Scientist: The target is a carrier domain-containing protein from Pseudomonadota, possibly just one domain of it: MQSFEENLAKLCVLLQEHAKGDVVVNSDTRLSSELGIDSARLMEVLLEVEDAFDVSIPLNVLPNVYTVSDLCSELQKILGARR

The starting antibody Fv is: VH: DVQLQESGPSLVKPSQTLSLTCSVTGDSITSGFWSWIRKFPGNRLEYMGYVSFRGSTLYNPSLKSRISITRDTSKNQYYLDLNSVTTEDTATYYCANILRFYWGQGTLVTVSA VL: DIVLTQSPATLSVTPGNSVSLSCRASQSVRSLLHWYQQKSHESPRLLIKYGSRRASGIPSRFRGRGRGTRFRLSINSVETEDFGMYFCQQLRSFPYTFGGGTKLEIK

Structure prediction before any mutation:
């Protein structure tokens, strides 16, 4: 089981490819306002994250996911439940 | 057990609107990306567009002003409207959730005068 | 649009022999490519997701590999139930296009 910090680092690297301009992705980066993740980009991000972590993200949790750290917390829950 | 089922007319006249319904059971349409895909004679597949769990839509530019995908969350259904059809729109139409890999059985729609 | 070119268009094989199907993308799709099987009068059946991951319930004789622009689907020791159409689909960039398909038929 990867630690939260290891998963967060992996997630930040992955999301950096979606960042525009000089945005440096970190745990506090906001998915919508700072990464510009709209409907089309959300699908892209979900596909890439689900591939990278080999998970299926329940989409009903996404209304409570605002930052990269929030997304990583949901990933950690899914990965932990697989034991 | 998630199931998607297409319904609607099998014959539509040119210049009319092709209207189809996808009924979803076993999952809520508020929890996925819900697509329409069509397969032309000759086995060519075309991704038409989706309506998301938040109700937003995205359409293939090849269909732009002709396509509308809507939903009714109280019926757990989503819909395809394709305006101004021609014989080139004759195809088998599938509803699908491509993120979770669920497909309906498909419905053949023939556009003929 | 990302164009997926599948080859060959038709592949004739004697059951028991092995085959390899190709899908080439006009630009990188990273690993975001899936393989489907479609038999006559059926909906598509997912075989391989993300280039190399077998879907649940898919026999181990099906194997996918590739990343970027070149992908292959291998079927070791083809069985009579494997005949039908095979399609690749990319999910890297909207619209999520399909390849033209490969028909696998009995020789």
């Amino acid at each position: 089981m990867q630690s939260f910090e290891e998963n967060l680092a992996k997630l930040c690297v992955l999301l950096q490819e979606h960042a525009k301009g000089d945005v440096v992705v970190n745990s506090d980066t906001r998915l919508s306002s700072e990464l510009g993740i709209d409907s089309a980009r959300l699908m892209e991000v979900l596909l890439e994250v689900e591939d990278a972590f080999d998970v299926s993200i329940p989409l009903n949790v996404l209304p409570n996911v605002y930052t990269v750290s929030d997304l990583c917390s949901e990933l950690q829950k899914i990965l932990g439940a697989r034991r | 057990d998630v199931q998607l089922q297409e319904s609607g007319p099998s014959l539509v006249k040119p210049s009319q609107t092709l209207s189809l319904t996808c009924s979803v059971t076993g999952d809520s349409i508020t929890s996925g990306f819900w697509s329409w895909i069509r397969k032309f004679p000759g086995n060519r597949l075309e991704y038409m567009g989706y309506v998301s769990f938040r109700g937003s839509t995205l359409y293939n530019p090849s269909l732009k002003s002709r396509i509308s995908i809507t939903r009714d969350t109280s019926k757990n259904q989503y819909y395809l409207d394709l305006n101004s059809v021609t014989t080139e729109d004759t195809a088998t139409y599938y509803c699908a959730n491509i993120l979770r890999f669920y497909w309906g059985q498909g419905t053949l729609v023939t556009v003929s005068a | 649009d990302i164009v997926l070119t599948q080859s060959p268009a038709t592949l004739s094989v004697t059951p028991g022999n092995s085959v390899s199907l190709s899908c080439r993308a006009s630009q990188s799709v990273r690993s975001l490519l899936h393989w489907y099987q479609q038999k006559s009068h059926e909906s598509p059946r997912l075989l391989i997701k993300y280039g190399s991951r077998r879907a649940s319930g898919i026999p181990s004789r099906f194997r996918g590999r590739g990343r970027g622009t070149r992908f292959r689907l291998s079927i070791n020791s083809v069985e009579t139930e494997d005949f039908g159409m095979y399609f690749c689909q990319q999910l890297r960039s909207f619209p999520y296009t399909f390849g033209g398909g490969t028909k696998l038929e009995i020789k």

Colleague: All structures and effects on binding here are a model's predictions, presumably reasonable guesses, and none is measured.

Scientist: Number each chain sequentially, with H: for heavy, L: for light and no prefix for the target. Would L:Y50D leave the binder binding any differently from the starting design?

Colleague: Yes, far more weakly, by prediction. L:Y50 in CDR-L2 rests against D51. The variant cannot be placed reliably, but replacing a ring with a carboxylate beside an acidic residue plausibly causes repulsion.

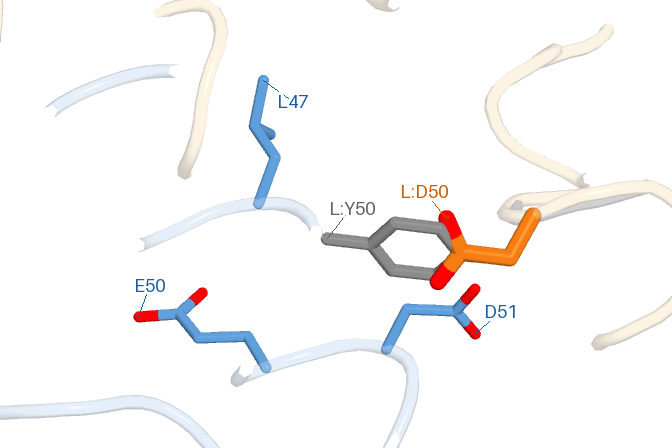
L:Y50D overlaid on the earlier pose near L47, E50 and D51, with the old side chain gray, the new one orange and target residues blue. Each close-up shows one of several predicted models, with close polar atoms joined by dashes; only those that persist from model to model count as bonds in the text.

Scientist: Hypothetically, would L:L32N make binding worse or better?

Colleague: Much worse, in the model. L:L32 in CDR-L1 lies against L47, and polar asparagine probably suits that greasy contact poorly, though the variant's pose is uncertain. The starting design remains the running best.

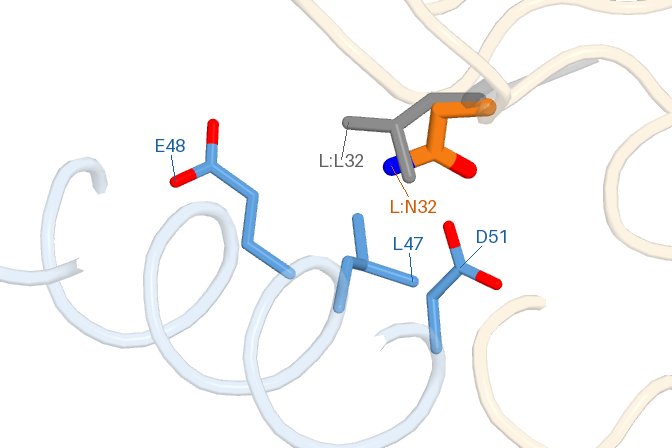
L:L32N overlaid on the earlier pose near L47, E48 and D51.

Scientist: Does H:S56D improve complementarity at the interface?

Colleague: Yes, predicted binding improves, and this becomes the running best. H:S56 in CDR-H2 hydrogen-bonds to S39. Aspartate keeps that bond and also nestles against S39, so a snugger fit may explain the gain.

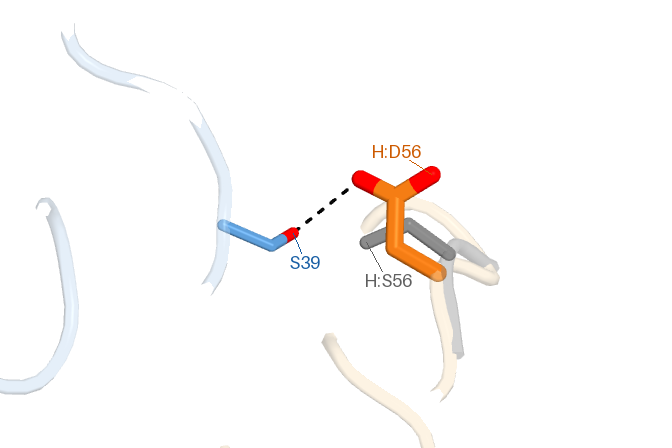
H:S56D beside S39.

Scientist: Would H:Y50N bind any differently from the running best?

Colleague: Yes, it is expected to bind more strongly, so it carries forward. In the running best, this CDR-H2 tyrosine only grazes S39, A40 and M43, and asparagine just brushes M43. Meanwhile H:F33 gains contact with L46 and L62, and H:S52 with S39. Removing the bulky ring may let its neighbours settle closer.

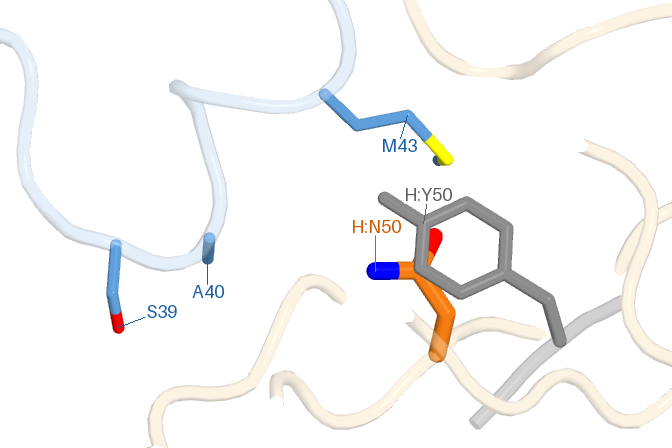
H:Y50N near S39, A40 and M43.

Scientist: Would H:R100N, L:R30E and L:L32N together make binding worse or better?

Colleague: Far worse, the model predicts, with no dependable pose. H:R100 in CDR-H3 forms a salt bridge with E50, hydrogen-bonds to the I57 backbone and touches L59. L:R30 in CDR-L1 pairs with E17, which glutamate would probably repel, and L:L32 meets L47 and D51. Since L:L32N already fares badly alone, we cannot tell what losing either arginine costs.

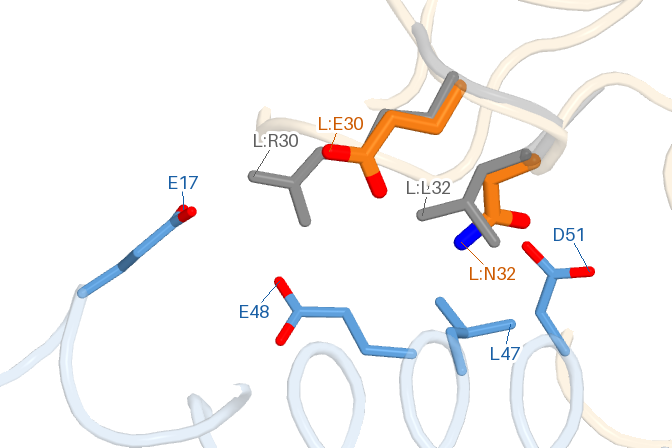
L:R30E and L:L32N overlaid on the earlier pose near E17, L47, E48 and D51.

Scientist: Does H:G32A improve the fit?

Colleague: No, computed binding is essentially unchanged, and the glycine stays. Both residues at this CDR-H1 position only skim L59, so the extra methyl seems to have little to grip.

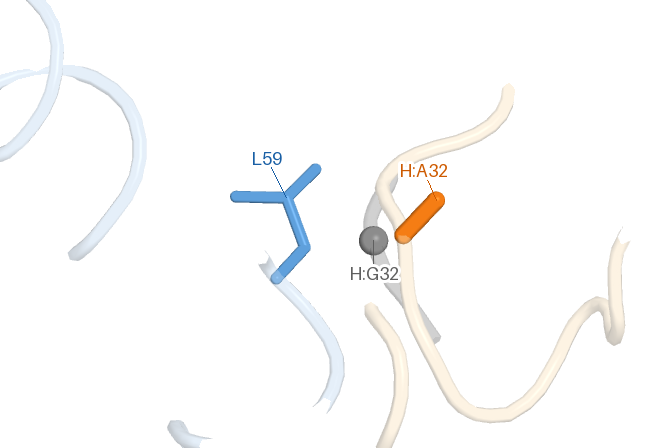
H:G32A near L59.

Scientist: Would H:F33Y change how the binder binds?

Colleague: No, hardly at all in the prediction. H:F33 in CDR-H1 sits among A40, L42, M43, L46 and L62. Tyrosine hydrogen-bonds to the backbone of S39 and M43 and lies against S39, A40 and M43, but gives up the leucines. The trade appears even, and phenylalanine stays.

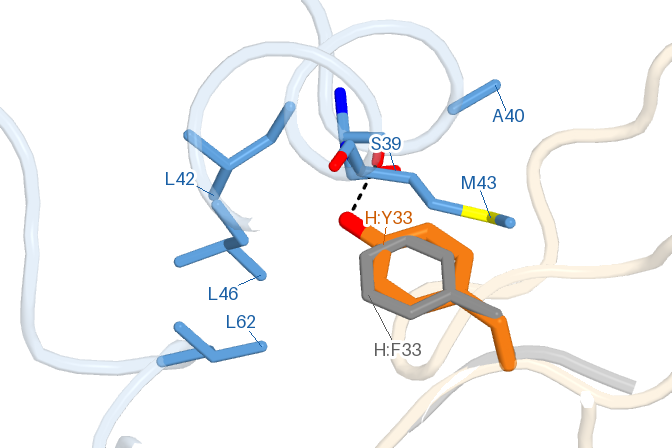
H:F33Y among S39, A40, L42, M43, L46 and L62.

Scientist: Hypothetically, would combining H:S31N, H:R54D and L:L32V be worse or better?

Colleague: Better, as modelled, and all three join the running best. In CDR-H1, H:S31 touches N60 and hydrogen-bonds to its backbone; asparagine loses the bond but touches both L59 and N60. In CDR-H2, H:R54 contacts S39 and bonds to the P63 backbone, whereas aspartate bonds to S39. L:V32 lets go of D51 but keeps a hydrophobic side chain against L47, which asparagine cannot supply. No single edit can be credited.

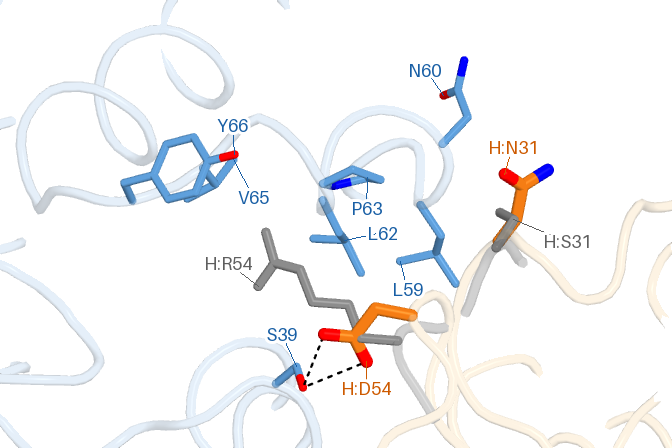
H:R54D and H:S31N near S39, L59, N60, L62, P63, V65 and Y66.

Scientist: Does H:F33W improve complementarity?

Colleague: No, predicted binding stays about level, so it is not kept. Tryptophan retains the contacts with L42, M43, L46 and L62 and adds a hydrogen bond to the S39 backbone. But H:D56 loses A40, H:L58 loses R41, and L:R92 loses its salt bridge with E17. Those losses may offset what the larger ring adds.

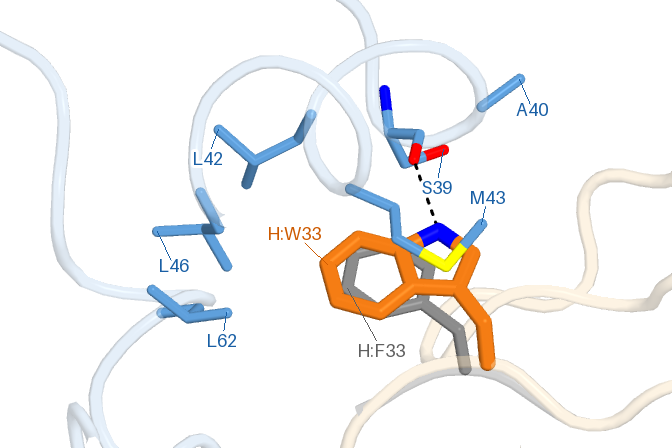
H:F33W among S39, A40, L42, M43, L46 and L62.

Scientist: Would the reversion H:D56S bind any differently from the running best?

Colleague: No, essentially no differently in the model, and aspartate stays. Both residues hydrogen-bond to S39. Serine removes a like charge close to D38, but the contact with A40 goes, as does that of H:S52 with S39. Aspartate's earlier advantage seems to depend on its surroundings, which now include H:D54 also bonding to S39.

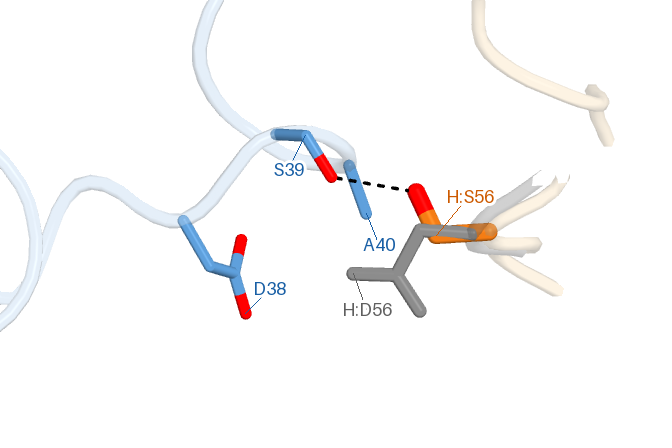
H:D56S beside D38, S39 and A40.

Scientist: Would H:F33D, H:F53M and L:Y96W together be worse or better?

Colleague: Predicted binding is far worse, and the pose is too uncertain to read. H:F33 covers L42, M43, L46 and L62, while H:F53 in CDR-H2 covers S39, L42, L62 and P63. L:Y96 in CDR-L3 lies against M43 and E44 and hydrogen-bonds to E44. Burying aspartate in a hydrophobic patch is a plausible culprit, but the edits cannot be separated.

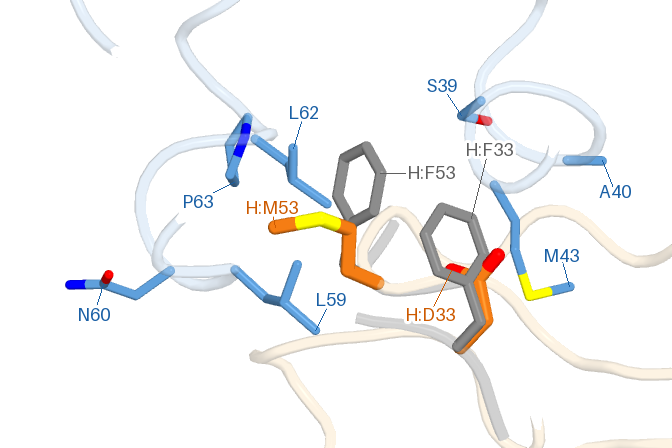
H:F53M and H:F33D overlaid on the earlier pose near S39, A40, M43, L59, N60, L62 and P63.

Scientist: Does L:R53K make the interface more complementary?

Colleague: No, expected binding is much the same, so arginine stays. Lysine in this CDR-L2 position preserves the salt bridges with D51 and D54 and the hydrogen bond to the D51 backbone, losing only some packing against D54. Either positive side chain appears to serve.

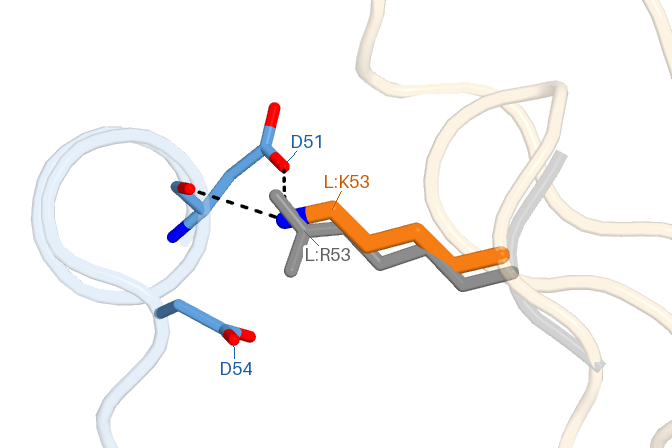
L:R53K beside D51 and D54.

Scientist: Would H:F53V shift binding relative to the running best?

Colleague: Yes, it is predicted to bind far more weakly. The ring spans S39, L42, L62 and P63, whereas valine reaches only L59. H:F33 shifts from L62 to L59, and H:D54 loses its bond to S39. Although H:D56 now touches S39 more closely and escapes D38, that does not compensate. Being hydrophobic is apparently not enough here without the reach.

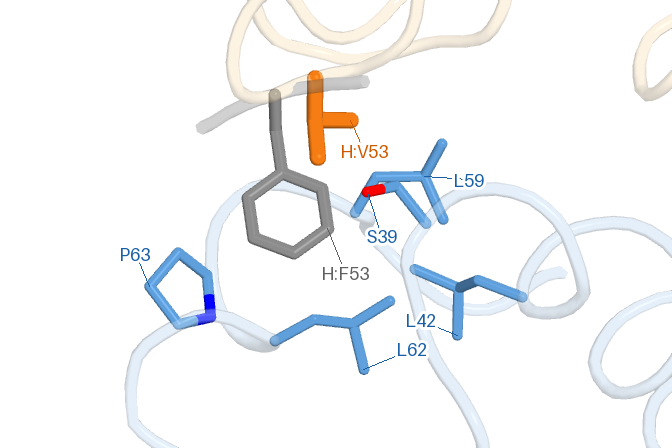
H:F53V near S39, L42, L59, L62 and P63.

Scientist: Hypothetically, is H:T57L worse or better?

Colleague: Neither, in the model, and threonine stays. Both side chains at this CDR-H2 position are at the very edge of contact with A40. H:D56 gains contact with S39 and H:L99 with L46, without evident benefit.

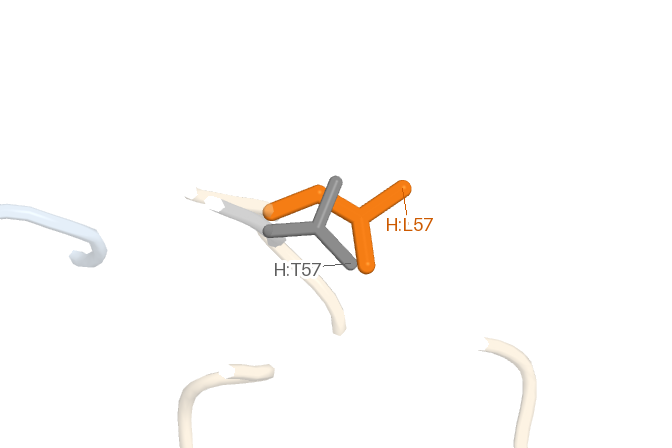
H:T57L, with no target residue close enough to be drawn.

Scientist: Does L:Y96N improve the fit to the target?

Colleague: No, modelled binding worsens, and it is not kept. Tyrosine lies against M43 and E44 and hydrogen-bonds to E44, while asparagine merely grazes M43. H:L58 also loses R41. Asparagine is probably too short for either job. Unlike the ring removed by H:Y50N, this one is well engaged.

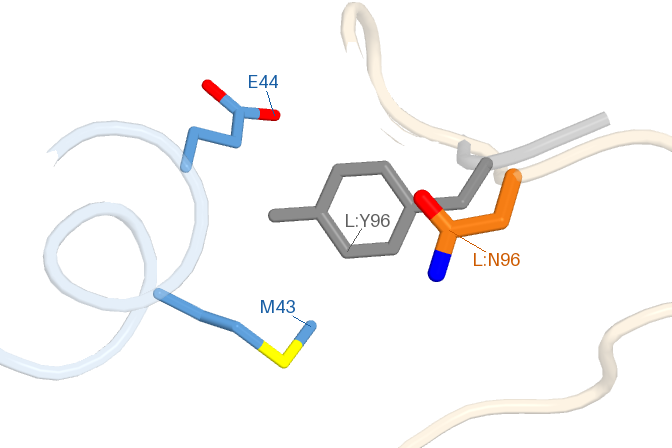
L:Y96N near M43 and E44.

Scientist: Would L:S93D bind any differently from the running best?

Colleague: Yes, far more weakly, according to the prediction. This CDR-L3 serine only brushes E44. Aspartate forms a salt bridge with R41, and L:R30 gains packing against E17, while H:L58 loses R41. These contacts do not explain so large a drop, though extra negative charge near E44 might contribute.

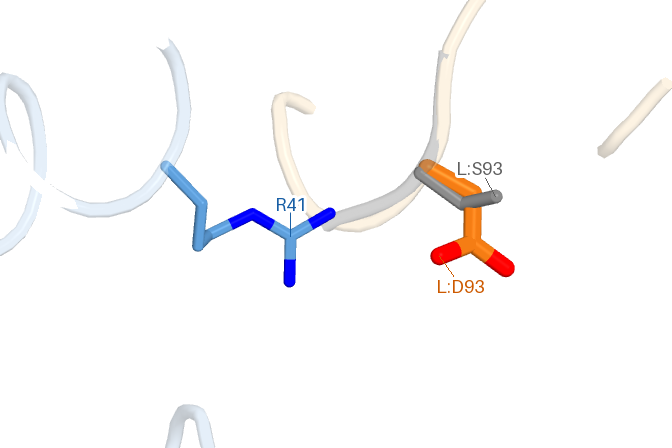
L:S93D beside R41, with the old binder overlaid on the new pose.

Scientist: Which design is best overall?

Colleague: The one carrying H:S31N, H:Y50N, H:R54D, H:S56D and L:L32V. It is predicted to bind far better than the start, with moderate confidence in the modelled interface: VH: DVQLQESGPSLVKPSQTLSLTCSVTGDSITNGFWSWIRKFPGNRLEYMGNVSFDGDTLYNPSLKSRISITRDTSKNQYYLDLNSVTTEDTATYYCANILRFYWGQGTLVTVSA VL: DIVLTQSPATLSVTPGNSVSLSCRASQSVRSVLHWYQQKSHESPRLLIKYGSRRASGIPSRFRGRGRGTRFRLSINSVETEDFGMYFCQQLRSFPYTFGGGTKLEIK

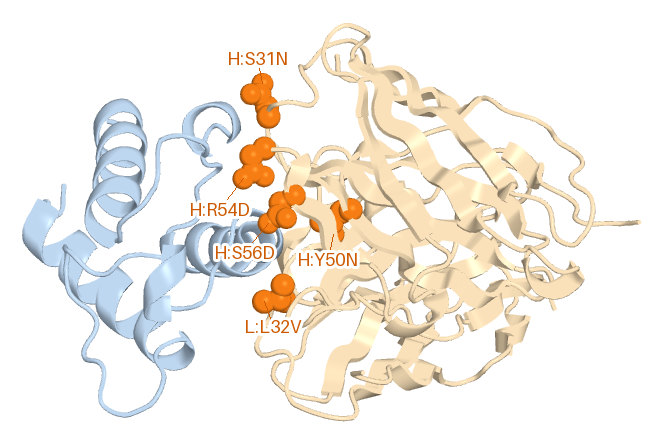
The final complex, with the target pale blue, the binder pale orange and side chains that differ from the start as orange spheres.

Scientist: So what does this target want from a binder?

Colleague: The predictions favor covering its hydrophobic patch while complementing the acidic rim. Aromatic rings at H:33 and H:53 cover L42, M43, L46, L62 and P63 between them, and H:33 accepts phenylalanine, tyrosine or tryptophan. L47 suits a hydrophobic residue at L:32. Tyrosine is favored at L:50, against L47 and D51, and at L:96, against M43 and E44, whereas the smaller asparagine does better at H:50.

Around the rim, arginine or lysine at L:53 pairs with D51 and D54. H:R100 pairs with E50, L:R30 with E17, and L:R92 with E17 and E48, although no variant isolates their worth. S39 takes hydrogen bonds from short polar side chains at H:54 and H:56.

The predictions argue against aspartate at L:50 or L:93, asparagine at L:32 or L:96, and shrinking H:53 to valine. A new hydrogen bond or salt bridge does not by itself improve predicted binding, so the models favor edits that preserve the surrounding packing.